Engineer: A lone tryptophan marks the largely helical site on our target, a type II toxin-antitoxin system death-on-curing family toxin from Gammaproteobacteria.

The target is: MDELSVYYFDVSHAISLHDWIIQETGGLPGIYPDGKGKLESMLEHIKNDVYYPTFEEKLVHLIYSINKLHIFLDGNKRSSLVLANYLLELNGYDYCIKSFLLKWKISLFGLPKVK

The starting binder, a nanobody, is: QVQLQESGGGLVQAGGSLRLSCAVSGSTGSINIMDWYRQAPGKQRELVASLTRSGIQFYADSVKGRFTITRDNAKNTVYLQMNSLKPEDTAVYYCHAYSRRAYRGGEVYHYWGQGTQVTVSS

In silico complex, binder last:
């Protein structure tokens, strides 16, 4: 385990966190038939430092991809934000995803309002 | 620097309930994630439930709907409420803390309790 590298969650963690989000905030549970494969591929892709050399680029891509690919039946925007926050916590950040996005001037335009 | 002490394990009949406690002491301010793991004889240790500082929760598929992880910040204690217990839940349960003390510097710490035995009889 490399102390200097980004610590990642796997696809099973992501799906379980989506289940929790739906249970807590409402909506339709579940993932599209091809959603698991898309999510797994995206999670592997962000590990590639050639394409995503900074943690910030990996995080932005995670948020964008979950929304763009329509991974889950419901709650994609909520899930993208919670999963991004989880990645922050795994990597020792002490501030929330909203503060992170503001610091790096990443637009929240088009994201649904969180309940 | 962080000490974890589990309690609340024991023998219970199938269908019963137990609440495990994990008392956390020492330099607790840097703990990012608290987990429960379990290990049955001859099997690999497996993650059961996680709770992040921000309140995000994770559960293994085998325990969803039956187990609940919670935290009492005033007592520095994390709980695992285990309901509808099955013989398959028999294992030693370990409290685990994940701490990444500083983003820059990359120091990662894993703290483990000594475990508490849960035995579910049919």
């Amino acid at each position: 385990m490399d102390e200097l590298s980004v610590y990642y969650f796997d696809v099973s963690h992501a799906i379980s966190l989506h289940d929790w989000i739906i249970q807590e905030t409402g909506g339709l549970p579940g993932i599209y038939p091809d959603g698991k494969g898309k999510l797994e591929s995206m999670l592997e892709h962000i590990k590639n430092d050639v394409y995503y050399p900074t943690f910030e680029e990996k995080l932005v891509h995670l948020i964008y991809s979950i929304n763009k690919l329509h991974i889950f039946l419901d709650g994609n925007k909520r899930s993208s934000l919670v999963l991004a926050n989880y990645l922050l916590e795994l990597n020792g950040y002490d501030y929330c995803i909203k503060s992170f996005l503001l610091k790096w001037k990443i637009s929240l335009f088009g994201l649904p309002k969180v309940k | 620097q962080v000490q974890l002490q589990e309690s609340g394990g024991g023998l219970v009949q199938a269908g019963g309930s137990l609440r495990l406690s994990c008392a956390v002491s020492g330099s607790t301010g840097s703990i990012n994630i608290m987990d429960w793991y379990r290990q049955a004889p001859g099997k690999q240790r497996e993650l059961v439930a996680s709770l992040t500082r921000s309140g995000i929760q994770f559960y293994a598929d085998s325990v969803k709907g039956r187990f609940t992880i919670t935290r009492d910040n005033a007592k520095n204690t994390v709980y695992l409420q285990m309901n509808s217990l099955k013989p398959e839940d028999t294992a030693v349960y370990y409290c685990h803390a994940y701490s990444r003390r500083a983003y820059r510097g990359g120091e990662v710490y894993h703290y483990w309790g000594q475990g508490t035995q849960v035995t579910v009889s049919s």

Analyst: Every structure and binding effect here comes from computation and would need testing in the laboratory. Residues are numbered sequentially along each chain, without an antibody numbering scheme.

Engineer: What does the binder mutant I33Y/V108Y do?

Analyst: It is a poorer predicted binder than the start. I33 in CDR1 rests against target L90, while V108 in CDR3 has no steady partner. The mutant cannot be placed reliably on the target, and neither swap can be blamed alone.

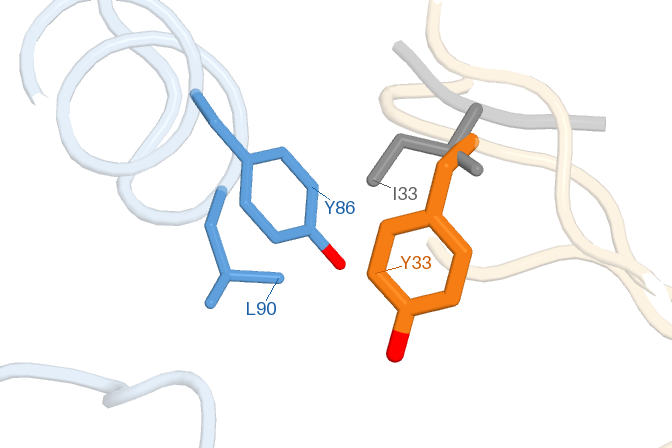
I33Y beside target Y86 and L90, with the old side chain gray, the new one orange and target residues blue. In every panel, a dashed line is a polar contact in that particular model; a bond that most other predictions lack is treated as absent in the text.

Engineer: And Y98R, in CDR3?

Analyst: That is predicted to impair binding. The tyrosine lies against target Y7 and L90 and hydrogen-bonds to the L90 backbone. Arginine yields no dependable binding geometry, perhaps because a flexible, charged chain suits that nonpolar patch poorly.

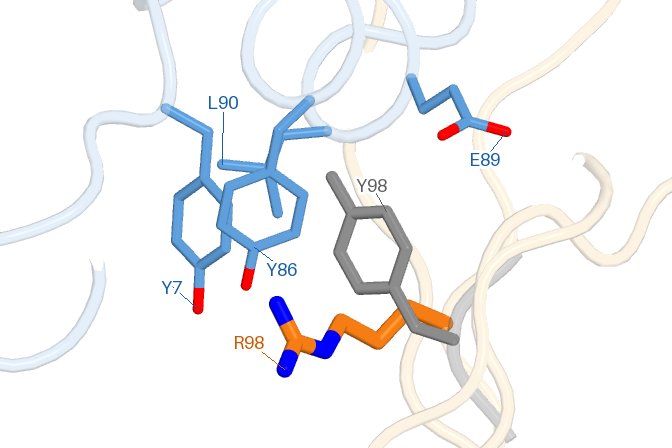
Y98R with target Y7, Y86, E89 and L90.

Engineer: What about R100H?

Analyst: The swap is computed to be unfavorable. R100 in CDR3 hydrogen-bonds to the target's S5 backbone and N91, and leans on N91 and G92. Histidine may lack the reach, though its own contacts are uncertain.

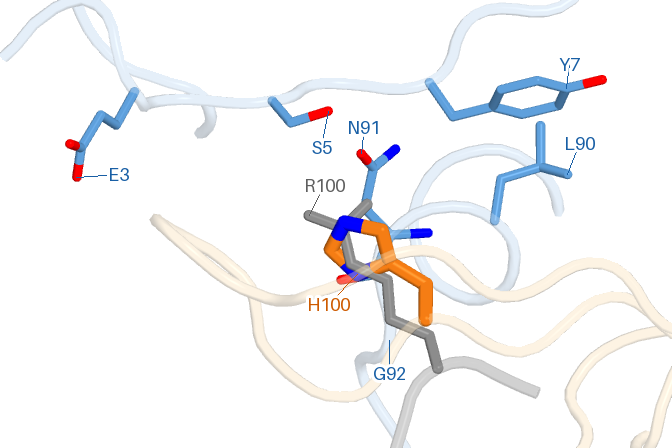
R100H near target S5, N91 and G92.

Engineer: How does S54H in CDR2 fare?

Analyst: It is predicted to destabilize the complex. Serine hydrogen-bonds to target E89 through both backbone and side chain. The mutant's placement is unresolved, but a ring plausibly fits badly where a small hydroxyl sits.

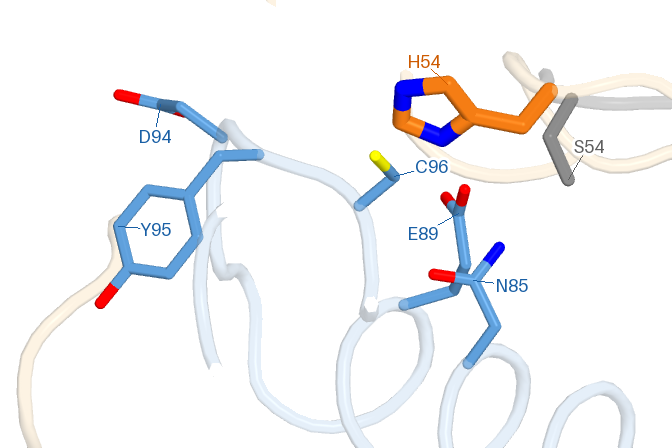
S54H near target N85, E89 and D94.

Engineer: And F58V, in the same loop?

Analyst: This makes a poorer predicted binder. Phenylalanine covers target H13 and S16, a helix surface that valine may be too short to span. No trustworthy arrangement emerges to confirm that.

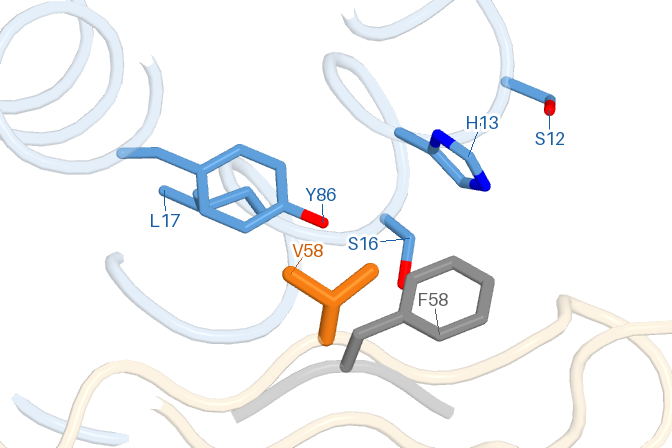
F58V beside target H13, S16 and L17.

Engineer: What happens with F58S/R100N?

Analyst: The pair is predicted to impair binding. It removes both the ring on target H13 and S16 and the arginine bonded to target S5 and N91. Where the shorter replacements sit is unclear, as is each one's share of the loss.

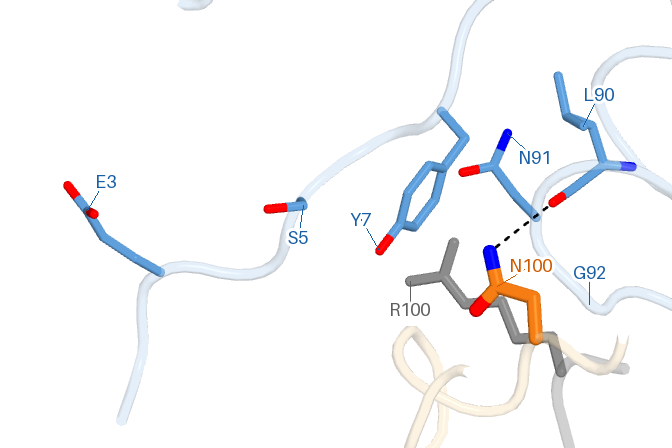
R100N with target S5, N91 and G92.

Engineer: What does Y98N give?

Analyst: It is computed to be unfavorable, and the docking becomes uncertain. Asparagine can hydrogen-bond, but probably cannot replace the broad ring against target Y7 and L90.

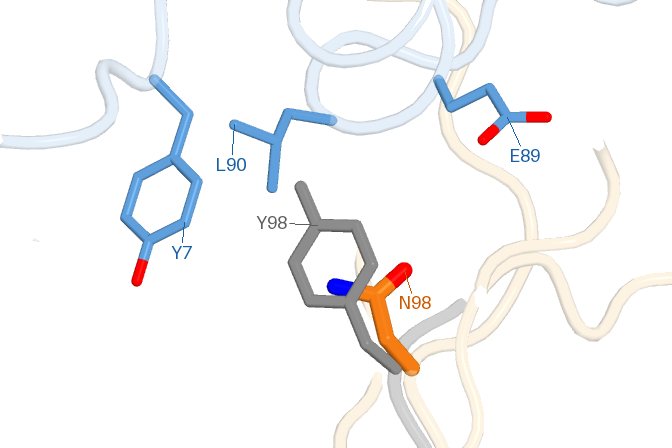
Y98N laid onto the earlier design's pose, near target Y7, E89 and L90.

Engineer: And R53F/Y98S?

Analyst: That mutant is predicted to destabilize the complex and has no reliable placement. R53 in CDR2 only grazes target E89, whereas Y98 engages target Y7 and L90. Losing the tyrosine could suffice, given the single swaps there, but R53F is not isolated.

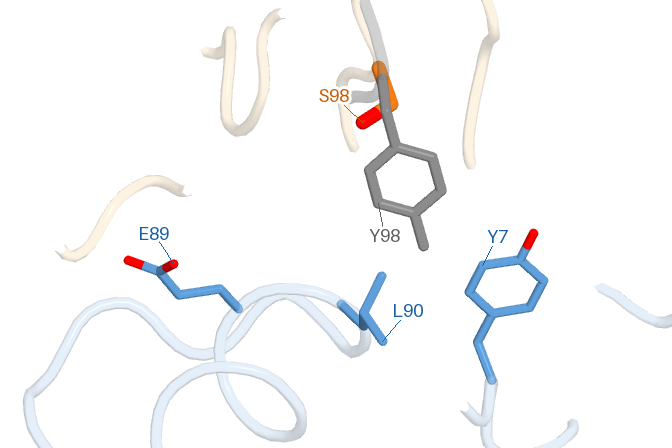
Y98S overlaid on the earlier design's pose, with target Y7, E89 and L90.

Engineer: How about Y103L in CDR3?

Analyst: Predicted binding is essentially unchanged, so the start remains the running best. Tyrosine touches target Y93 and leucine finds no lasting partner, which suggests that this contact contributes little here.

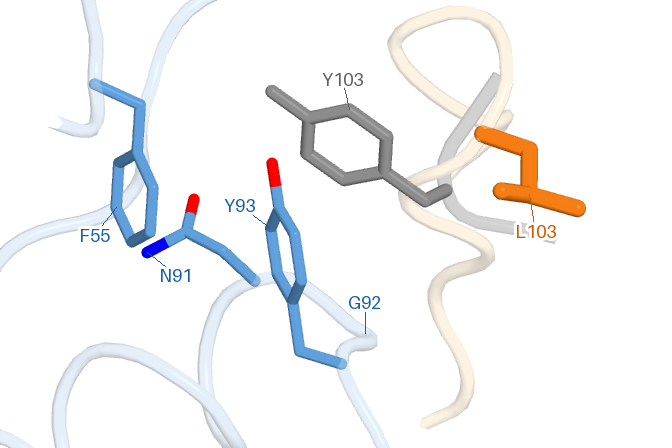
Y103L near target N91, G92 and Y93.

Engineer: What does V108P do?

Analyst: It is predicted to improve binding and becomes the running best. Where valine has no steady contact, proline settles against target Y7. Binder R100 and E107 also gain packing and a hydrogen bond, respectively, with Y7, and binder A102 meets target Y93. Proline's restricted backbone may hold CDR3 in a suitable shape.

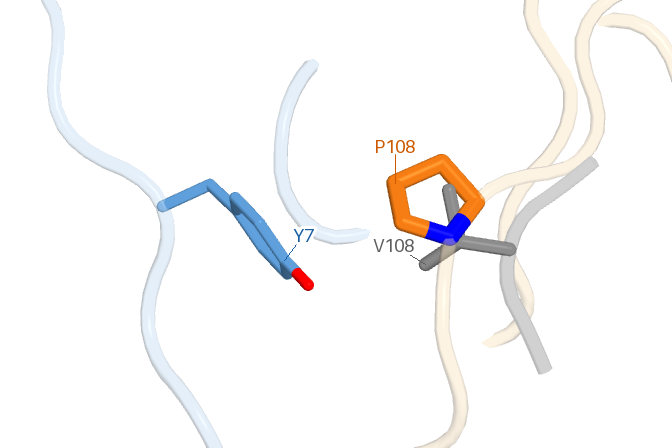
V108P beside target Y7.

Engineer: And adding F58Y?

Analyst: This is a better predicted binder, and the swap is carried forward with V108P. The ring still covers target H13 and S16. The backbone of binder Y59 gains a hydrogen bond to S16, while binder E107 loses its bond to target Y7. The benefit may come from a subtle shift of the loop, since the added hydroxyl shows no bond of its own.

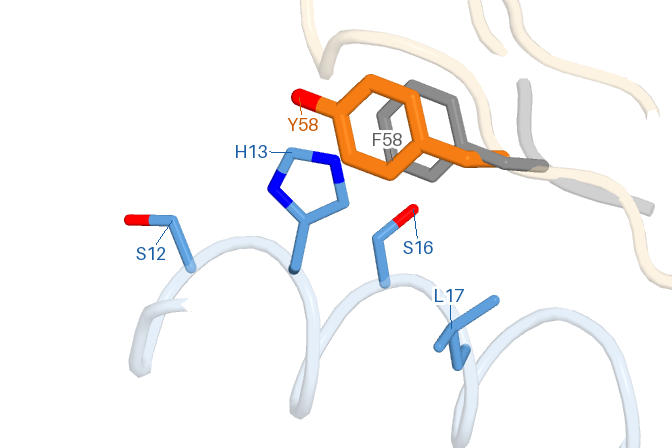
F58Y with target H13, S16 and L17.

Engineer: What about N32H, in CDR1?

Analyst: It is computed to be strongly unfavorable. Asparagine only brushes target E89 and G92, whereas histidine presses on G92 and hydrogen-bonds to its backbone and to target D94. Binder R53 gains a salt bridge to D94, and binder E107 regains target Y7. However, hydrogen bonds from binder S54 to target N85 and binder Y59 to target S16 disappear. Those losses may matter, but the contacts do not readily explain so large a drop.

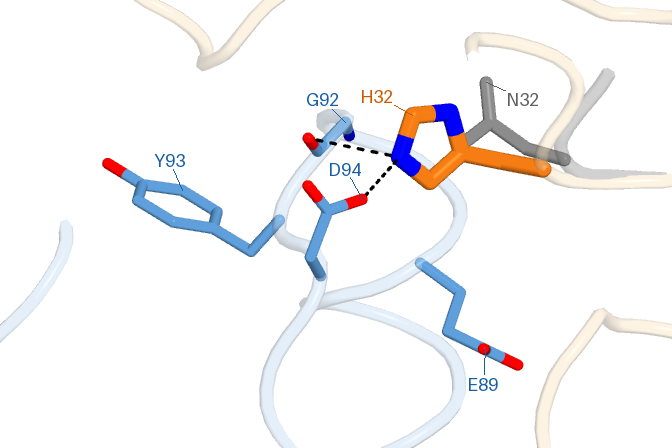
N32H near target E89, G92 and D94.

Engineer: And N32Y/E107F?

Analyst: That is a far poorer predicted binder. Both original residues are peripheral, with N32 skimming target E89 and G92 and E107 skimming target Y7. The rings might crowd the edge of the interface, but without a credible structure the cause stays open.

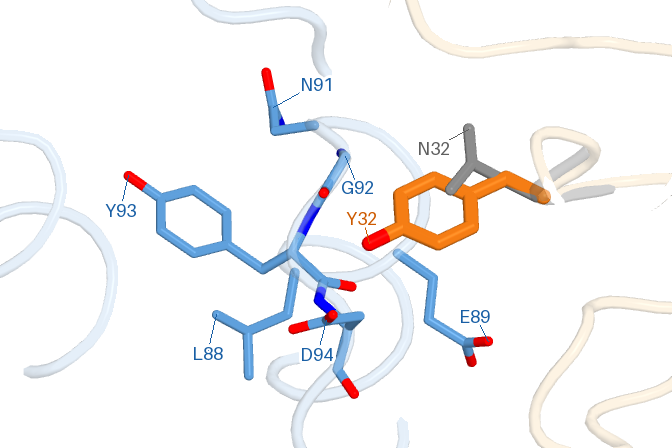
N32Y laid onto the earlier design's pose, near target E89, G92 and D94.

Engineer: How does I56L in CDR2 compare?

Analyst: It is predicted to impair binding. Both side chains nestle among target W20, V82, N85 and Y86, but with leucine, binder I33 loses its contact with Y86. Side-chain branching seems to matter here even when size and greasiness stay the same.

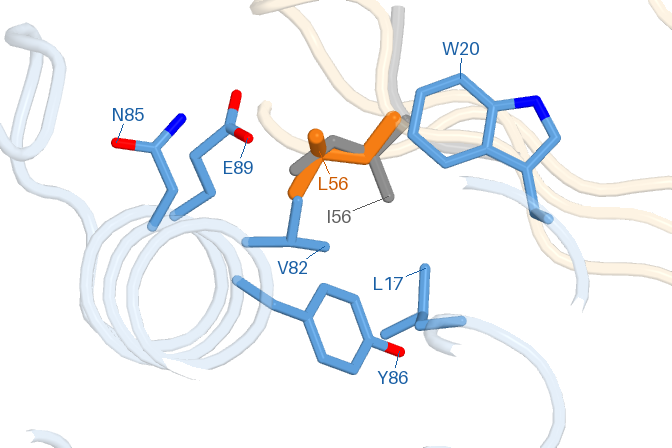
I56L among target W20, V82, N85 and Y86.

Engineer: What of I56F/A102L?

Analyst: The pair is predicted to destabilize the complex greatly, leaving no dependable fit. I56 occupies the patch beside target W20, while A102 in CDR3 lightly meets target N91 and G92. Either larger side chain could cause crowding.

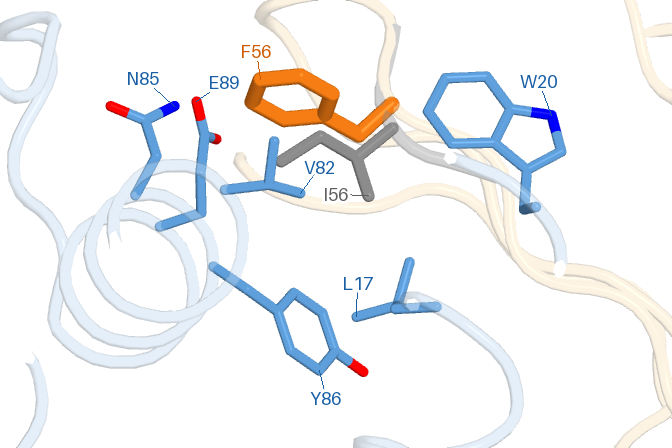
I56F among target W20, V82, N85 and Y86.

Engineer: And S54Y?

Analyst: It is predicted to impair binding severely. In the running best, serine hydrogen-bonds to target N85 and E89. Tyrosine keeps the backbone bond to E89, lies along target E89, D94, Y95 and C96, and bonds to the D94 backbone. Binder E107 regains target Y7, but serine's side-chain bonds vanish, as does the bond from binder Y59 to target S16. The extra surface apparently cannot replace well-placed hydrogen bonds.

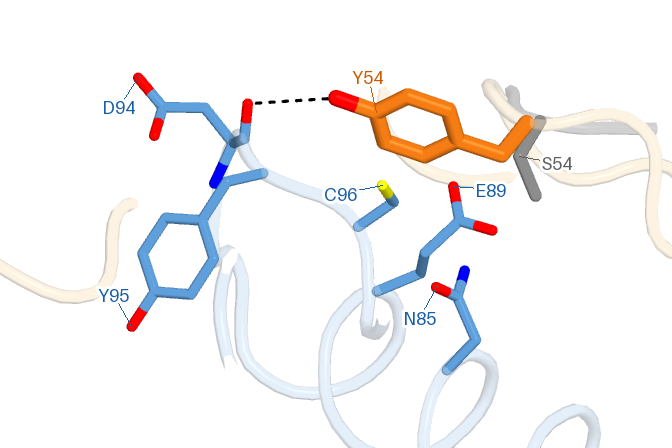
S54Y with target N85, E89, D94, Y95 and C96.

Engineer: What does I33H/S54G do?

Analyst: It is computed to be highly unfavorable. It puts a polar ring where isoleucine touches target Y86 and L90, and removes the hydroxyl serving target N85 and E89. Either could hurt, and the mutant's own contacts cannot be trusted.

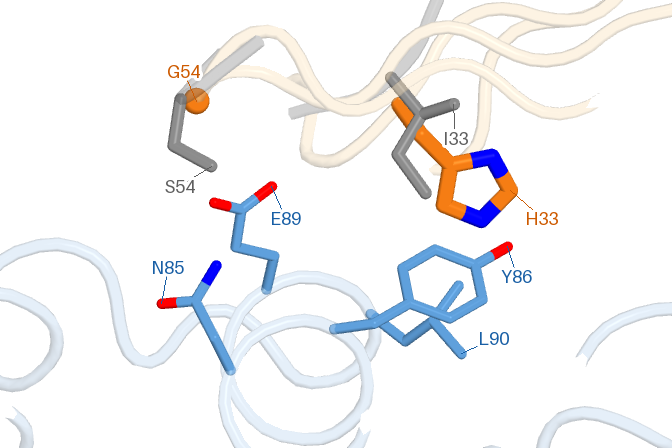
I33H/S54G near target N85, Y86, E89 and L90.

Engineer: How about Y58T?

Analyst: The result is a much poorer predicted binder, with no convincing placement. Like valine, threonine probably cannot cover target H13 and S16 as an aromatic ring does.

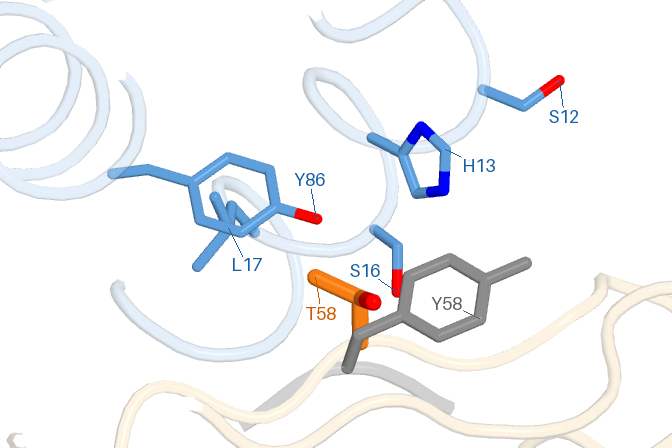
Y58T beside target H13, S16 and L17.

Engineer: And R101N/R104S, in CDR3?

Analyst: This is predicted to improve binding greatly and becomes the running best. R101 only grazes target G92, and R104 target D2. Afterward, N101 brushes target N91 and G92, and S104 has no steady partner. The gains appear between them: binder A102 forms a backbone-to-backbone hydrogen bond with target N91, and binder Y103 both rests on and hydrogen-bonds to target D94. Shedding long, charged side chains may let the loop settle closer, though neither swap can be credited alone.

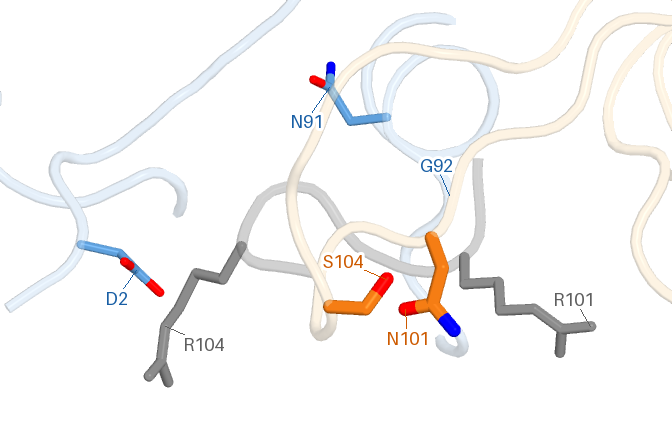
R101N/R104S near target D2, N91 and G92.

Engineer: Which design is best overall?

Analyst: The one carrying F58Y/R101N/R104S/V108P, a far better predicted binder than the start, with a confidently modelled interface.

Its sequence is: QVQLQESGGGLVQAGGSLRLSCAVSGSTGSINIMDWYRQAPGKQRELVASLTRSGIQYYADSVKGRFTITRDNAKNTVYLQMNSLKPEDTAVYYCHAYSRNAYSGGEPYHYWGQGTQVTVSS

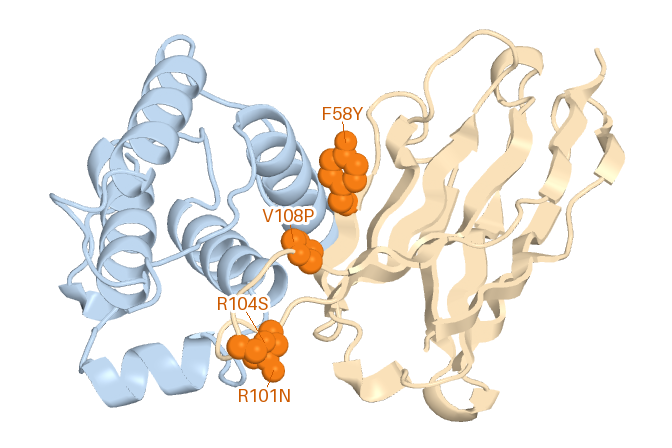
The whole final complex, with the target pale blue, the binder pale orange and side chains that differ from the start as orange spheres.

Engineer: So what does this target want from a binder?

Analyst: Along the target's helices, the predictions favor isoleucine at binder position 56 against W20, V82 and Y86, an aromatic ring at 58, preferably tyrosine, over H13 and S16, and a small serine at 54 bonding to N85 and E89. Around target L90 and N91, they favor the ring of binder Y98 and the long hydrogen-bonding reach of R100. Nonpolar I33 probably belongs with them, though it changes only in pairs. Elsewhere in CDR3, they favor proline at 108 against target Y7, and shorter, neutral residues at 101 and 104 together.

They disfavor removing the rings at binder positions 58 and 98, shortening 100, reshaping 56, or placing rings at 32 and 54, even when those rings add contacts.